An arginine on one of the target's helices lay between the heavy and light chains of this antibody Fv, hydrogen-bonded to the backbone of each. The target was a SiaC family regulatory phosphoprotein domain-containing protein from Burkholderiaceae, possibly a single domain of it. All structures and binding effects here were calculated, not measured.

Target sequence: MPTTLSFSDTALPALELAAQQATPSVKLDPTAGRVTLRGESYPENSPEFYRPIIDWVRHYLARQTSPLHIELELSYVNTGSIKCLMDLFDECEAAHQRGQAVSVAWRHHADNPRVREAAEEFRDELSLPFEISADAD

Starting design: VH: DVKLVESGGGLVKPGGSLKLSCAASGFTFSSYHMSWVRQTPEKRLEWVAIIYYRDDSTYYSDSVKGRFTISRDNAKNTLYLQMSSLKSEDTAMYYCTRELIIDLVTTGIDYWGQGTSVTVSS VL: DIQMTQSPASLSASVGETVTITCRASGNVKFALAWYQQKQGKSPQLLVYNANNLADGVPSRFSGSGSGTQYSLKINSLQPEDFGSYYCQHTVTYPLTFGGGTKLEIK

A model of the two together, with the target as the first chain:
Amino acid sequence: MPTTLSFSDTALPALELAAQQATPSVKLDPTAGRVTLRGESYPENSPEFYRPIIDWVRHYLARQTSPLHIELELSYVNTGSIKCLMDLFDECEAAHQRGQAVSVAWRHHADNPRVREAAEEFRDELSLPFEISADAD
Amino acid sequence: DVKLVESGGGLVKPGGSLKLSCAASGFTFSSYHMSWVRQTPEKRLEWVAIIYYRDDSTYYSDSVKGRFTISRDNAKNTLYLQMSSLKSEDTAMYYCTRELIIDLVTTGIDYWGQGTSVTVSS
Amino acid sequence: DIQMTQSPASLSASVGETVTITCRASGNVKFALAWYQQKQGKSPQLLVYNANNLADGVPSRFSGSGSGTQYSLKINSLQPEDFGSYYCQHTVTYPLTFGGGTKLEIK
């Protein structure tokens, strides 16, 4: 994970990181306006892992009027990751309340009701479009 | 002060039924997931069941699934455990428990009642 | 289901000693591990959550550590009030299983 992304350029950078045991894969796509996280999230330092992602989203929302879509396929999240996802969604919710098109989709395994329950608690706290769906795999 | 007081335990024969109650006070009952945990005569702790505050979703250990029903009445601040088809291995002290939630995630049990004893014996 | 194996099953120690209790999981519990203390005749009480966070009011001589499938509770400078039974519990997925317990007795 790069420690800092440069946002001083005229274009917001794309980023792609592979999943590891305790961290999801990350894809930040400025052209599509899409953030994708897949895997499990229980890093020892959740703020360090999530800070570049949150900063990227903050800069996208400050500079673009195009839609932003957040895709999550997180099969496990620890409390530190939940806290960081709260911060991420707060940025998205604020943009939504200003009239920007922001949406979230969270896909989970049908076998893992605890992840579904966390996703539902997020959805209940937010007004932006937030879809929760189960994979049959 | 958070207070959880169980009642309804007793001696029952195999195949019998009991309904346990837990009176809760000192906190906003309707905002917490609630659970039952039992302690066997051998002092093993066994998670039994949980009921979610948001939608009353329930989850059970395999050893009690289909025989026990956890429920709640938020108007009465009361948690219940309906036990049916009781077996000798259900003999235990039954604790009413409150789930600790940190950042939307259940992380353990922060309050336990004093327990109510259930003995299943011929 | 994830099984929790606790060791030792019993332990004798003197006041002032440092003791370590270990909990092993049959699968990765991802730091989602709690420790409880149960004094004789009382209900369990939370000591540690998320592997290494002390619950409110728990003395700093208690500490939790570990990762993956192996976790430990360490009690530095054992005090008379620390004798009793200790249990681990994972909270990663249902069922939320407990370890078999460790009885800590005064030598």

Numbering runs sequentially along each chain. Binder residues are marked heavy or light, and all others belong to the target, including that arginine, R114. The starting design was the first working design.

## Variant 1

Light K30->R/light V92->M appeared to compromise predicted binding severely. Light K30, in CDR-L1, had formed a salt bridge with E40 and lain against Y42 and Y76, while light V92, in CDR-L3, also touched Y76. Longer side chains may have crowded that tyrosine, but the variant could not be placed reliably.

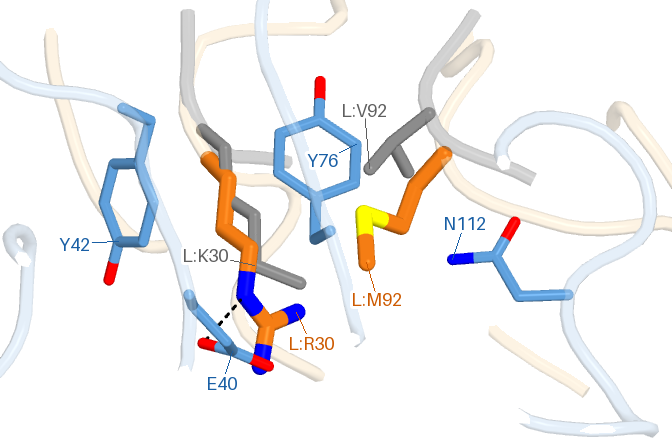
Light K30->R/light V92->M near target E40, Y42 and Y76, with old side chains gray, new ones orange and target residues blue. Here and below, any dashes link polar atoms that lie close in one sampled model; the text follows the consensus of the predictions, so the two can differ.

## Variant 2

Against the working design, heavy Y59->L/light T91->F/light V92->W was computed to be far worse. Heavy Y59, in CDR-H2, had rested on P113 and hydrogen-bonded to R116, a bond leucine cannot make. The light edits put large rings where small residues had met R114 and Y76. With no dependable pose, the cause stayed open.

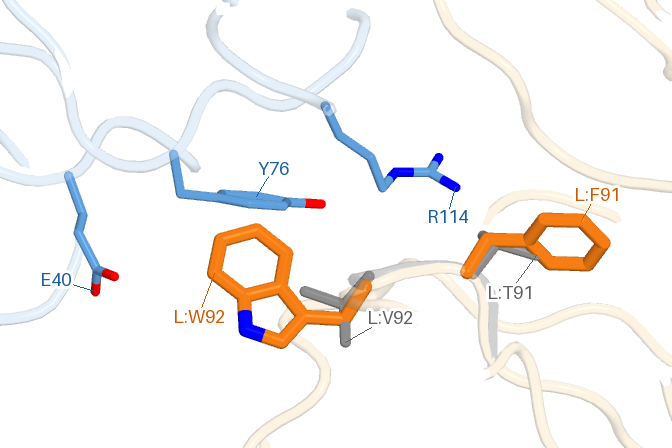
Light V92->W/light T91->F laid onto the earlier design's pose, with target E40, Y76 and R114.

## Variant 3

For the light T91->I/light Y94->W variant, predicted affinity declined. Light I91 kept the backbone hydrogen bond to R114, which needs no particular side chain. Light W94 still met P113 but lost the tyrosine's contact with R114, which heavy V105 picked up. These small shifts did not clearly explain the decline.

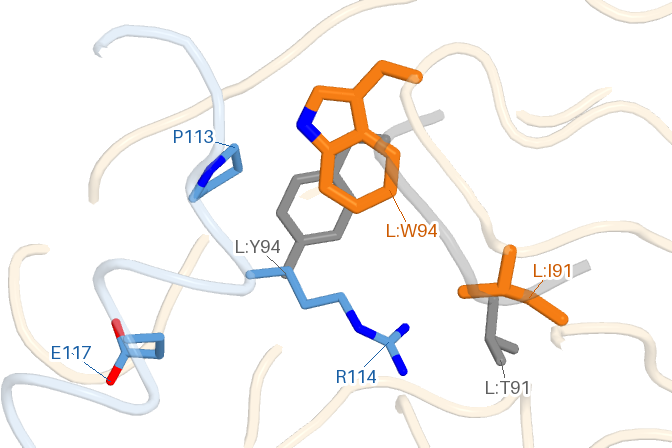
Light Y94->W/light T91->I beside target P113, R114 and E117.

## Variant 4

With heavy R54->N/light A32->I, the modelled hold on the target became much looser. Heavy R54, in CDR-H2, had formed salt bridges with E121 and D124, while light A32 only grazed Y76. No trustworthy pose emerged, though removing a positive charge from beside an acidic helix was a plausible cost.

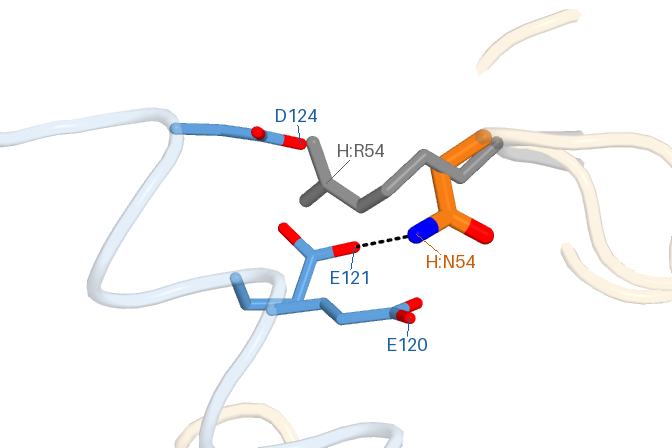
Heavy R54->N near target E120, E121 and D124.

## Variant 5

Light K30->Y/light F31->N appeared to weaken predicted binding sharply. The edits removed the charge that had paired with E40 and the CDR-L1 ring that had lain against Y42 and E44. Either loss could have mattered, and the variant's position on the target was uncertain.

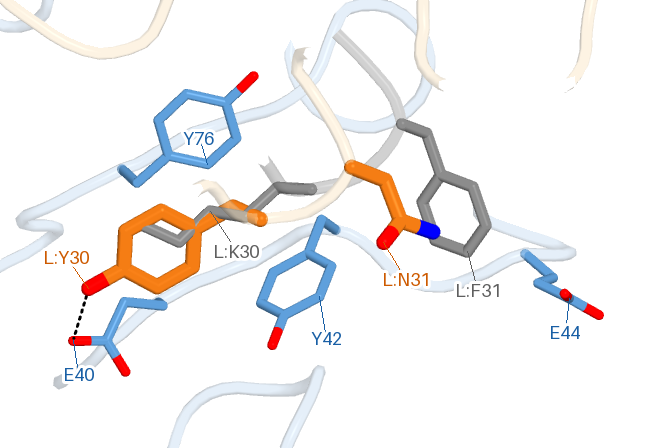
Light K30->Y/light F31->N with target E40, Y42, E44 and Y76.

## Variant 6

Compared with the working design, light K30->F/light A32->W came out far worse in the prediction. Phenylalanine could not replace the salt bridge to E40, and tryptophan added much bulk where alanine had just reached Y76. No convincing complex was found to test either explanation.

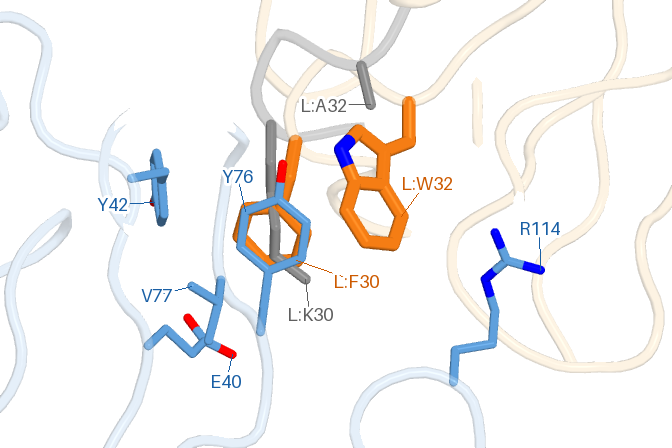
Light K30->F/light A32->W among target E40, Y42, Y76, V77 and R114.

## Variant 7

For heavy L104->R/heavy V105->L/light Y94->L, predicted affinity improved greatly. In CDR-H3, heavy L104 had touched I82, M86, E121 and F122. Arginine kept the last two, met A118 and formed a salt bridge with E125, suiting a greasy patch with an acidic rim. Heavy L105 extended valine's contacts with T79 and I82 to V77, N78 and R114.

Light L94 only brushed P113, and light T91 lost its bond to R114, so the gain probably came from the heavy edits. All three were carried into the working design.

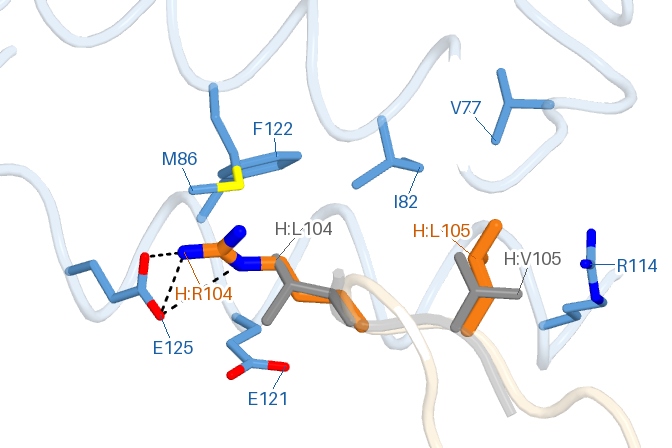
Heavy L104->R/heavy V105->L with target V77, I82, M86, R114, E121, F122 and E125.

## Variant 8

Heavy H33->Y/heavy Y59->F/light K30->R loosened the computed hold. Heavy Y33, in CDR-H1, met E117 as histidine had, and light R30 preserved the E40 salt bridge. Heavy F59 stayed on P113 but lacked the hydroxyl that had bonded to R116, and heavy S57 lost its bond to R116 too. Those losses were the likeliest cause.

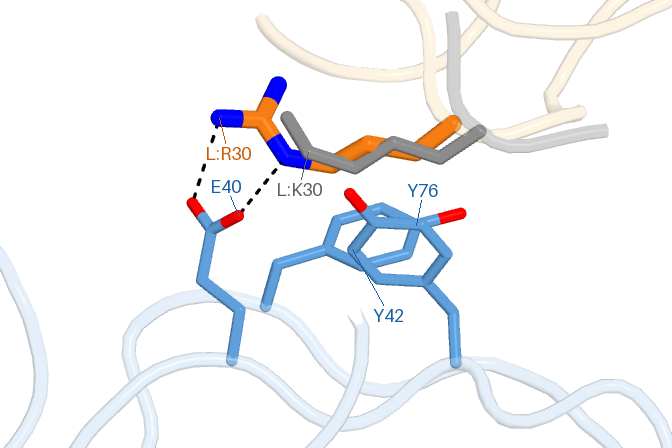
Light K30->R beside target E40, Y42 and Y76.

## Variant 9

Heavy Y53->K/heavy D103->L appeared to boost predicted binding. Heavy Y53, in CDR-H2, had hardly reached E121, whereas lysine formed a salt bridge with it. Heavy L103 touched T79 and I82 as aspartate had, but without pressing a charge against the nonpolar I82. Either edit may have helped, and both joined the working design.

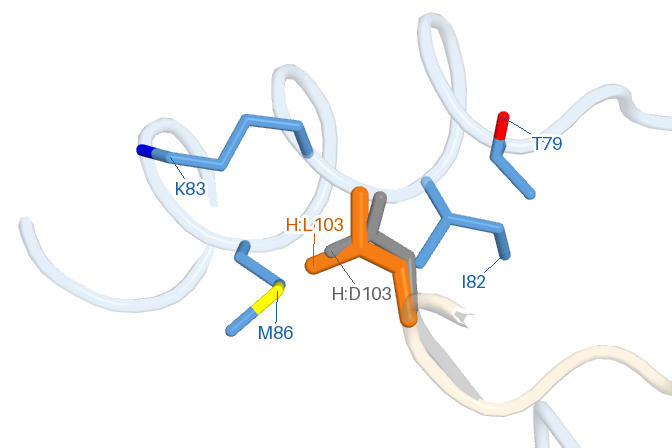
Heavy D103->L with target T79, I82, K83 and M86.

## Variant 10

Relative to the working design, heavy Y52->R/heavy I102->S was predicted to be far worse. Heavy Y52 had covered P113 and E117, and heavy I102 had leaned on T79. Losing the ring or the hydrophobic side chain may have undone that fit, but the pose was too uncertain to tell.

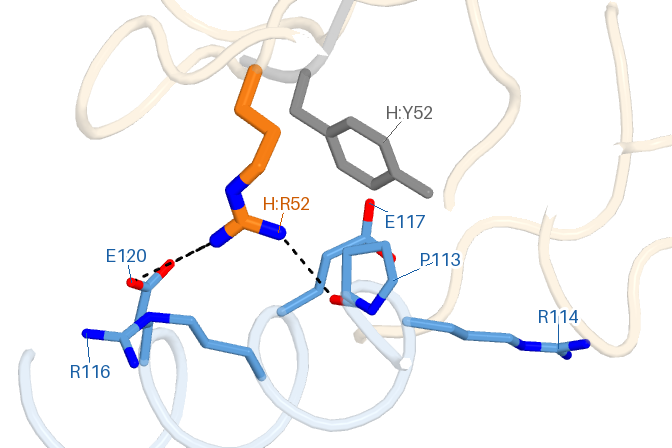
Heavy Y52->R near target P113, R114, R116, E117 and E120.

## Variant 11

For heavy T106->P/heavy T107->V, computed affinity improved. Before and after, these CDR-H3 positions only skimmed R114 and T79, respectively, although heavy R54 gained contact with E117. Direct contacts explained little, and proline may instead have steadied the loop. Both edits entered the working design.

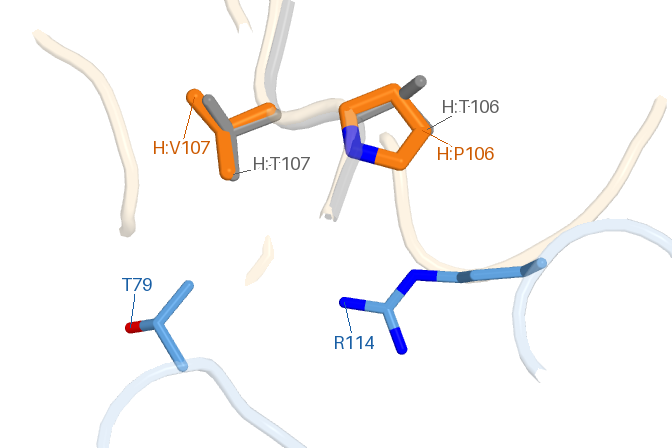
Heavy T106->P/heavy T107->V beside target T79 and R114.

## Variant 12

After heavy L105->V/light F31->G, the predicted hold was looser. Of the leucine's broad contacts, the shorter valine kept only T79, and heavy L103 slipped off I82. Glycine gave up the ring's contacts with Y42 and E44. A new backbone bond from heavy P106 to R114 apparently did not make up for the lost packing.

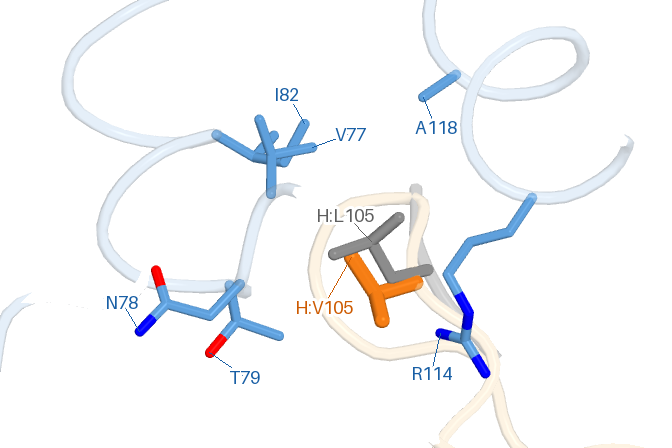
Heavy L105->V with target V77, N78, T79, I82, R114 and A118.

## Variant 13

Heavy L103->V/light K30->Y/light F31->Y appeared to compromise modelled binding badly. In the working design heavy L103 reached M86, and valine fell short of it. Light Y30 traded the E40 salt bridge for a hydrogen bond, while light Y31 kept Y42 and hydrogen-bonded to E44. Heavy L105 also lost V77. Despite small gains elsewhere, the lost charge pair and packing probably dominated.

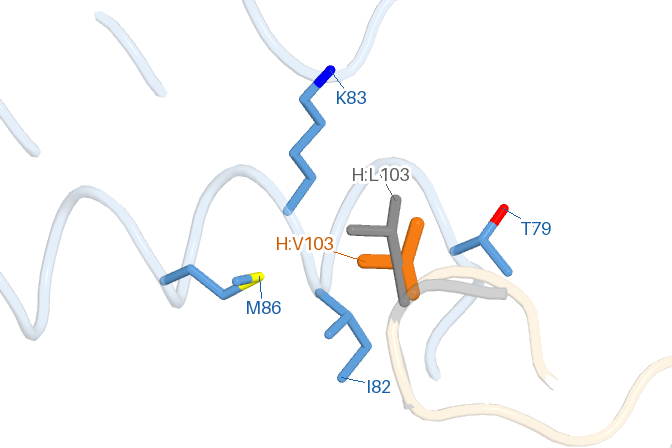
Heavy L103->V against target T79, I82, K83 and M86.

## Variant 14

Set against the working design, heavy Y59->F/heavy L105->N was computed to be far worse. Heavy F59 again lacked the bond to R116. Heavy N105 hydrogen-bonded to R114 and the V77 backbone, but no longer packed against V77, N78 or I82. Polar bonds seemed a poor substitute for leucine's nonpolar bulk, though both edits may have contributed.

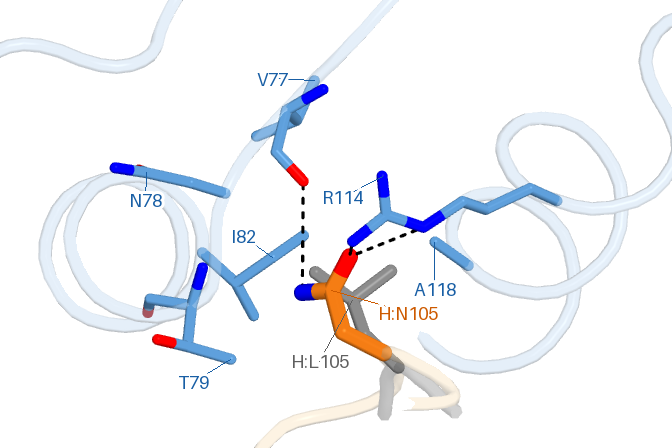
Heavy L105->N among target V77, N78, T79, I82, R114 and A118.

## Variant 15

For heavy R104->L/light F31->G, predicted affinity held roughly steady. Leucine gave up A118 and the E125 salt bridge but kept M86, E121 and F122 and added I82, while heavy R54 gained a salt bridge with E121. Light G31 again made no lasting contact.

Unless the edits offset each other, heavy 104 accepted either large side chain and the light F31 ring was dispensable, pointing to heavy L105->V as the main cost in variant 12. The working design was unchanged.

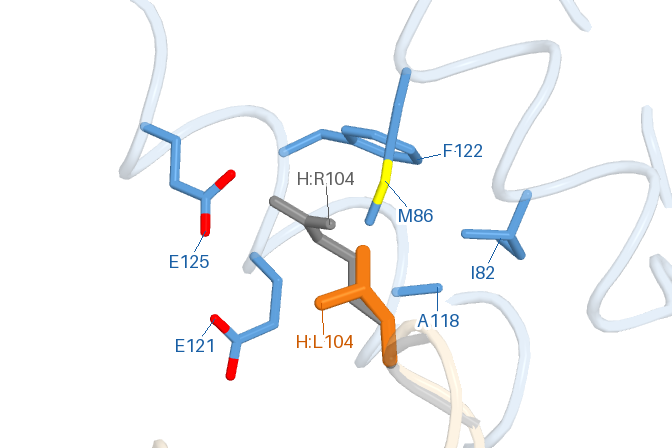
Heavy R104->L with target I82, M86, A118, E121, F122 and E125.

## Variant 16

Heavy R104->S/light K30->S left the modelled hold much looser. Heavy S104 touched A118 and hydrogen-bonded to E121 but lost M86, F122 and E125, and its neighbours heavy L103 and heavy L105 lost M86 and R114, respectively. Light S30 bonded to the Y42 backbone but left E40 and Y76. Serine was probably too short at one or both positions.

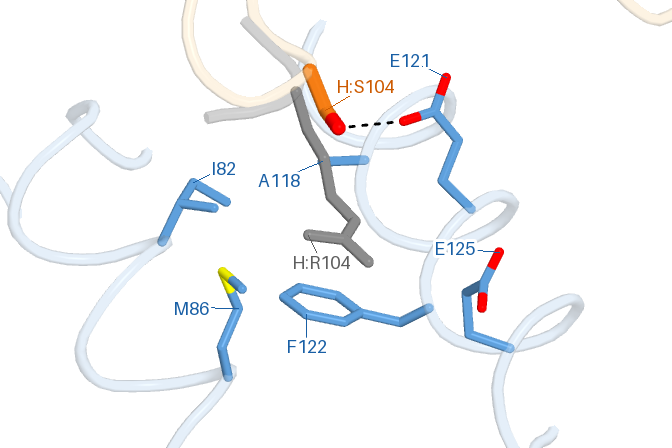
Heavy R104->S near target I82, M86, A118, E121, F122 and E125.

## Variant 17

Heavy V107->S/light F31->N appeared to reduce predicted binding. Valine's faint contact with T79 and the ring's contacts with Y42 and E44 vanished, as did the hydrogen bond from light N50 to T79. Heavy P106 and light T91 gained backbone bonds to R114. Since glycine had seemed tolerable at light 31, a disturbance around T79 was a possible cause.

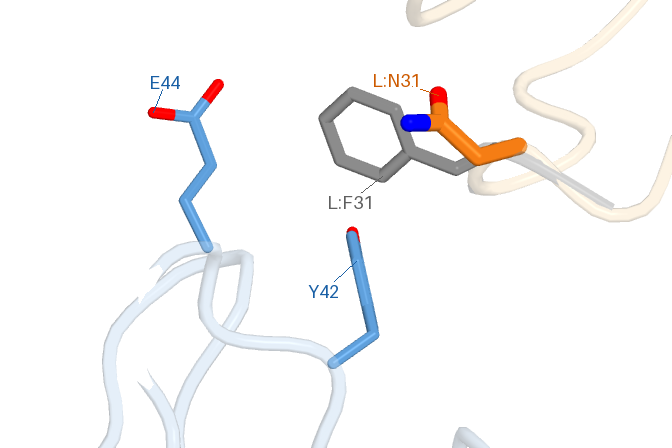
Light F31->N beside target Y42 and E44.

## Final design

Variant 11 was the best overall, with a confidently modelled interface and far better predicted binding than the start. It carried heavy Y53->K/D103->L/L104->R/V105->L/T106->P/T107->V and light Y94->L.

Final sequence: VH: DVKLVESGGGLVKPGGSLKLSCAASGFTFSSYHMSWVRQTPEKRLEWVAIIYKRDDSTYYSDSVKGRFTISRDNAKNTLYLQMSSLKSEDTAMYYCTRELIILRLPVGIDYWGQGTSVTVSS VL: DIQMTQSPASLSASVGETVTITCRASGNVKFALAWYQQKQGKSPQLLVYNANNLADGVPSRFSGSGSGTQYSLKINSLQPEDFGSYYCQHTVTLPLTFGGGTKLEIK

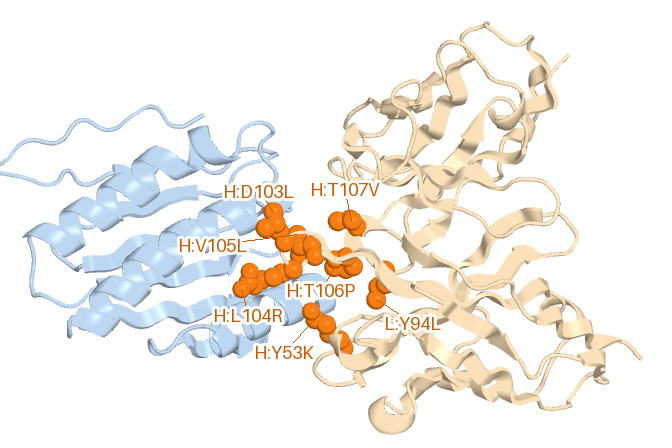
The final complex, with the target pale blue, the binder pale orange and side chains that differ from the start as orange spheres.

## What the target wanted

No edit was tested alone, so each preference is an inference. The predictions favored leucines at heavy 103 and 105, covering T79, I82, M86 and V77, and a large side chain at heavy 104, arginine or leucine, against F122. Proline and valine at heavy 106 and 107 were favored together despite little contact.

Around that core, they favored positive charge at heavy 53 and 54 facing E120, E121 and D124, and lysine at light 30 for E40. Tyrosines at heavy 52 and 59 covered P113, the latter also bonding to R116.

The predictions argued against small or polar replacements at heavy 102 to 105, removing those positive charges or the heavy Y59 hydroxyl, and adding bulk at light 32 or 92 beside Y76. Extra hydrogen bonds did not rescue variants that shortened the leucine at heavy 105.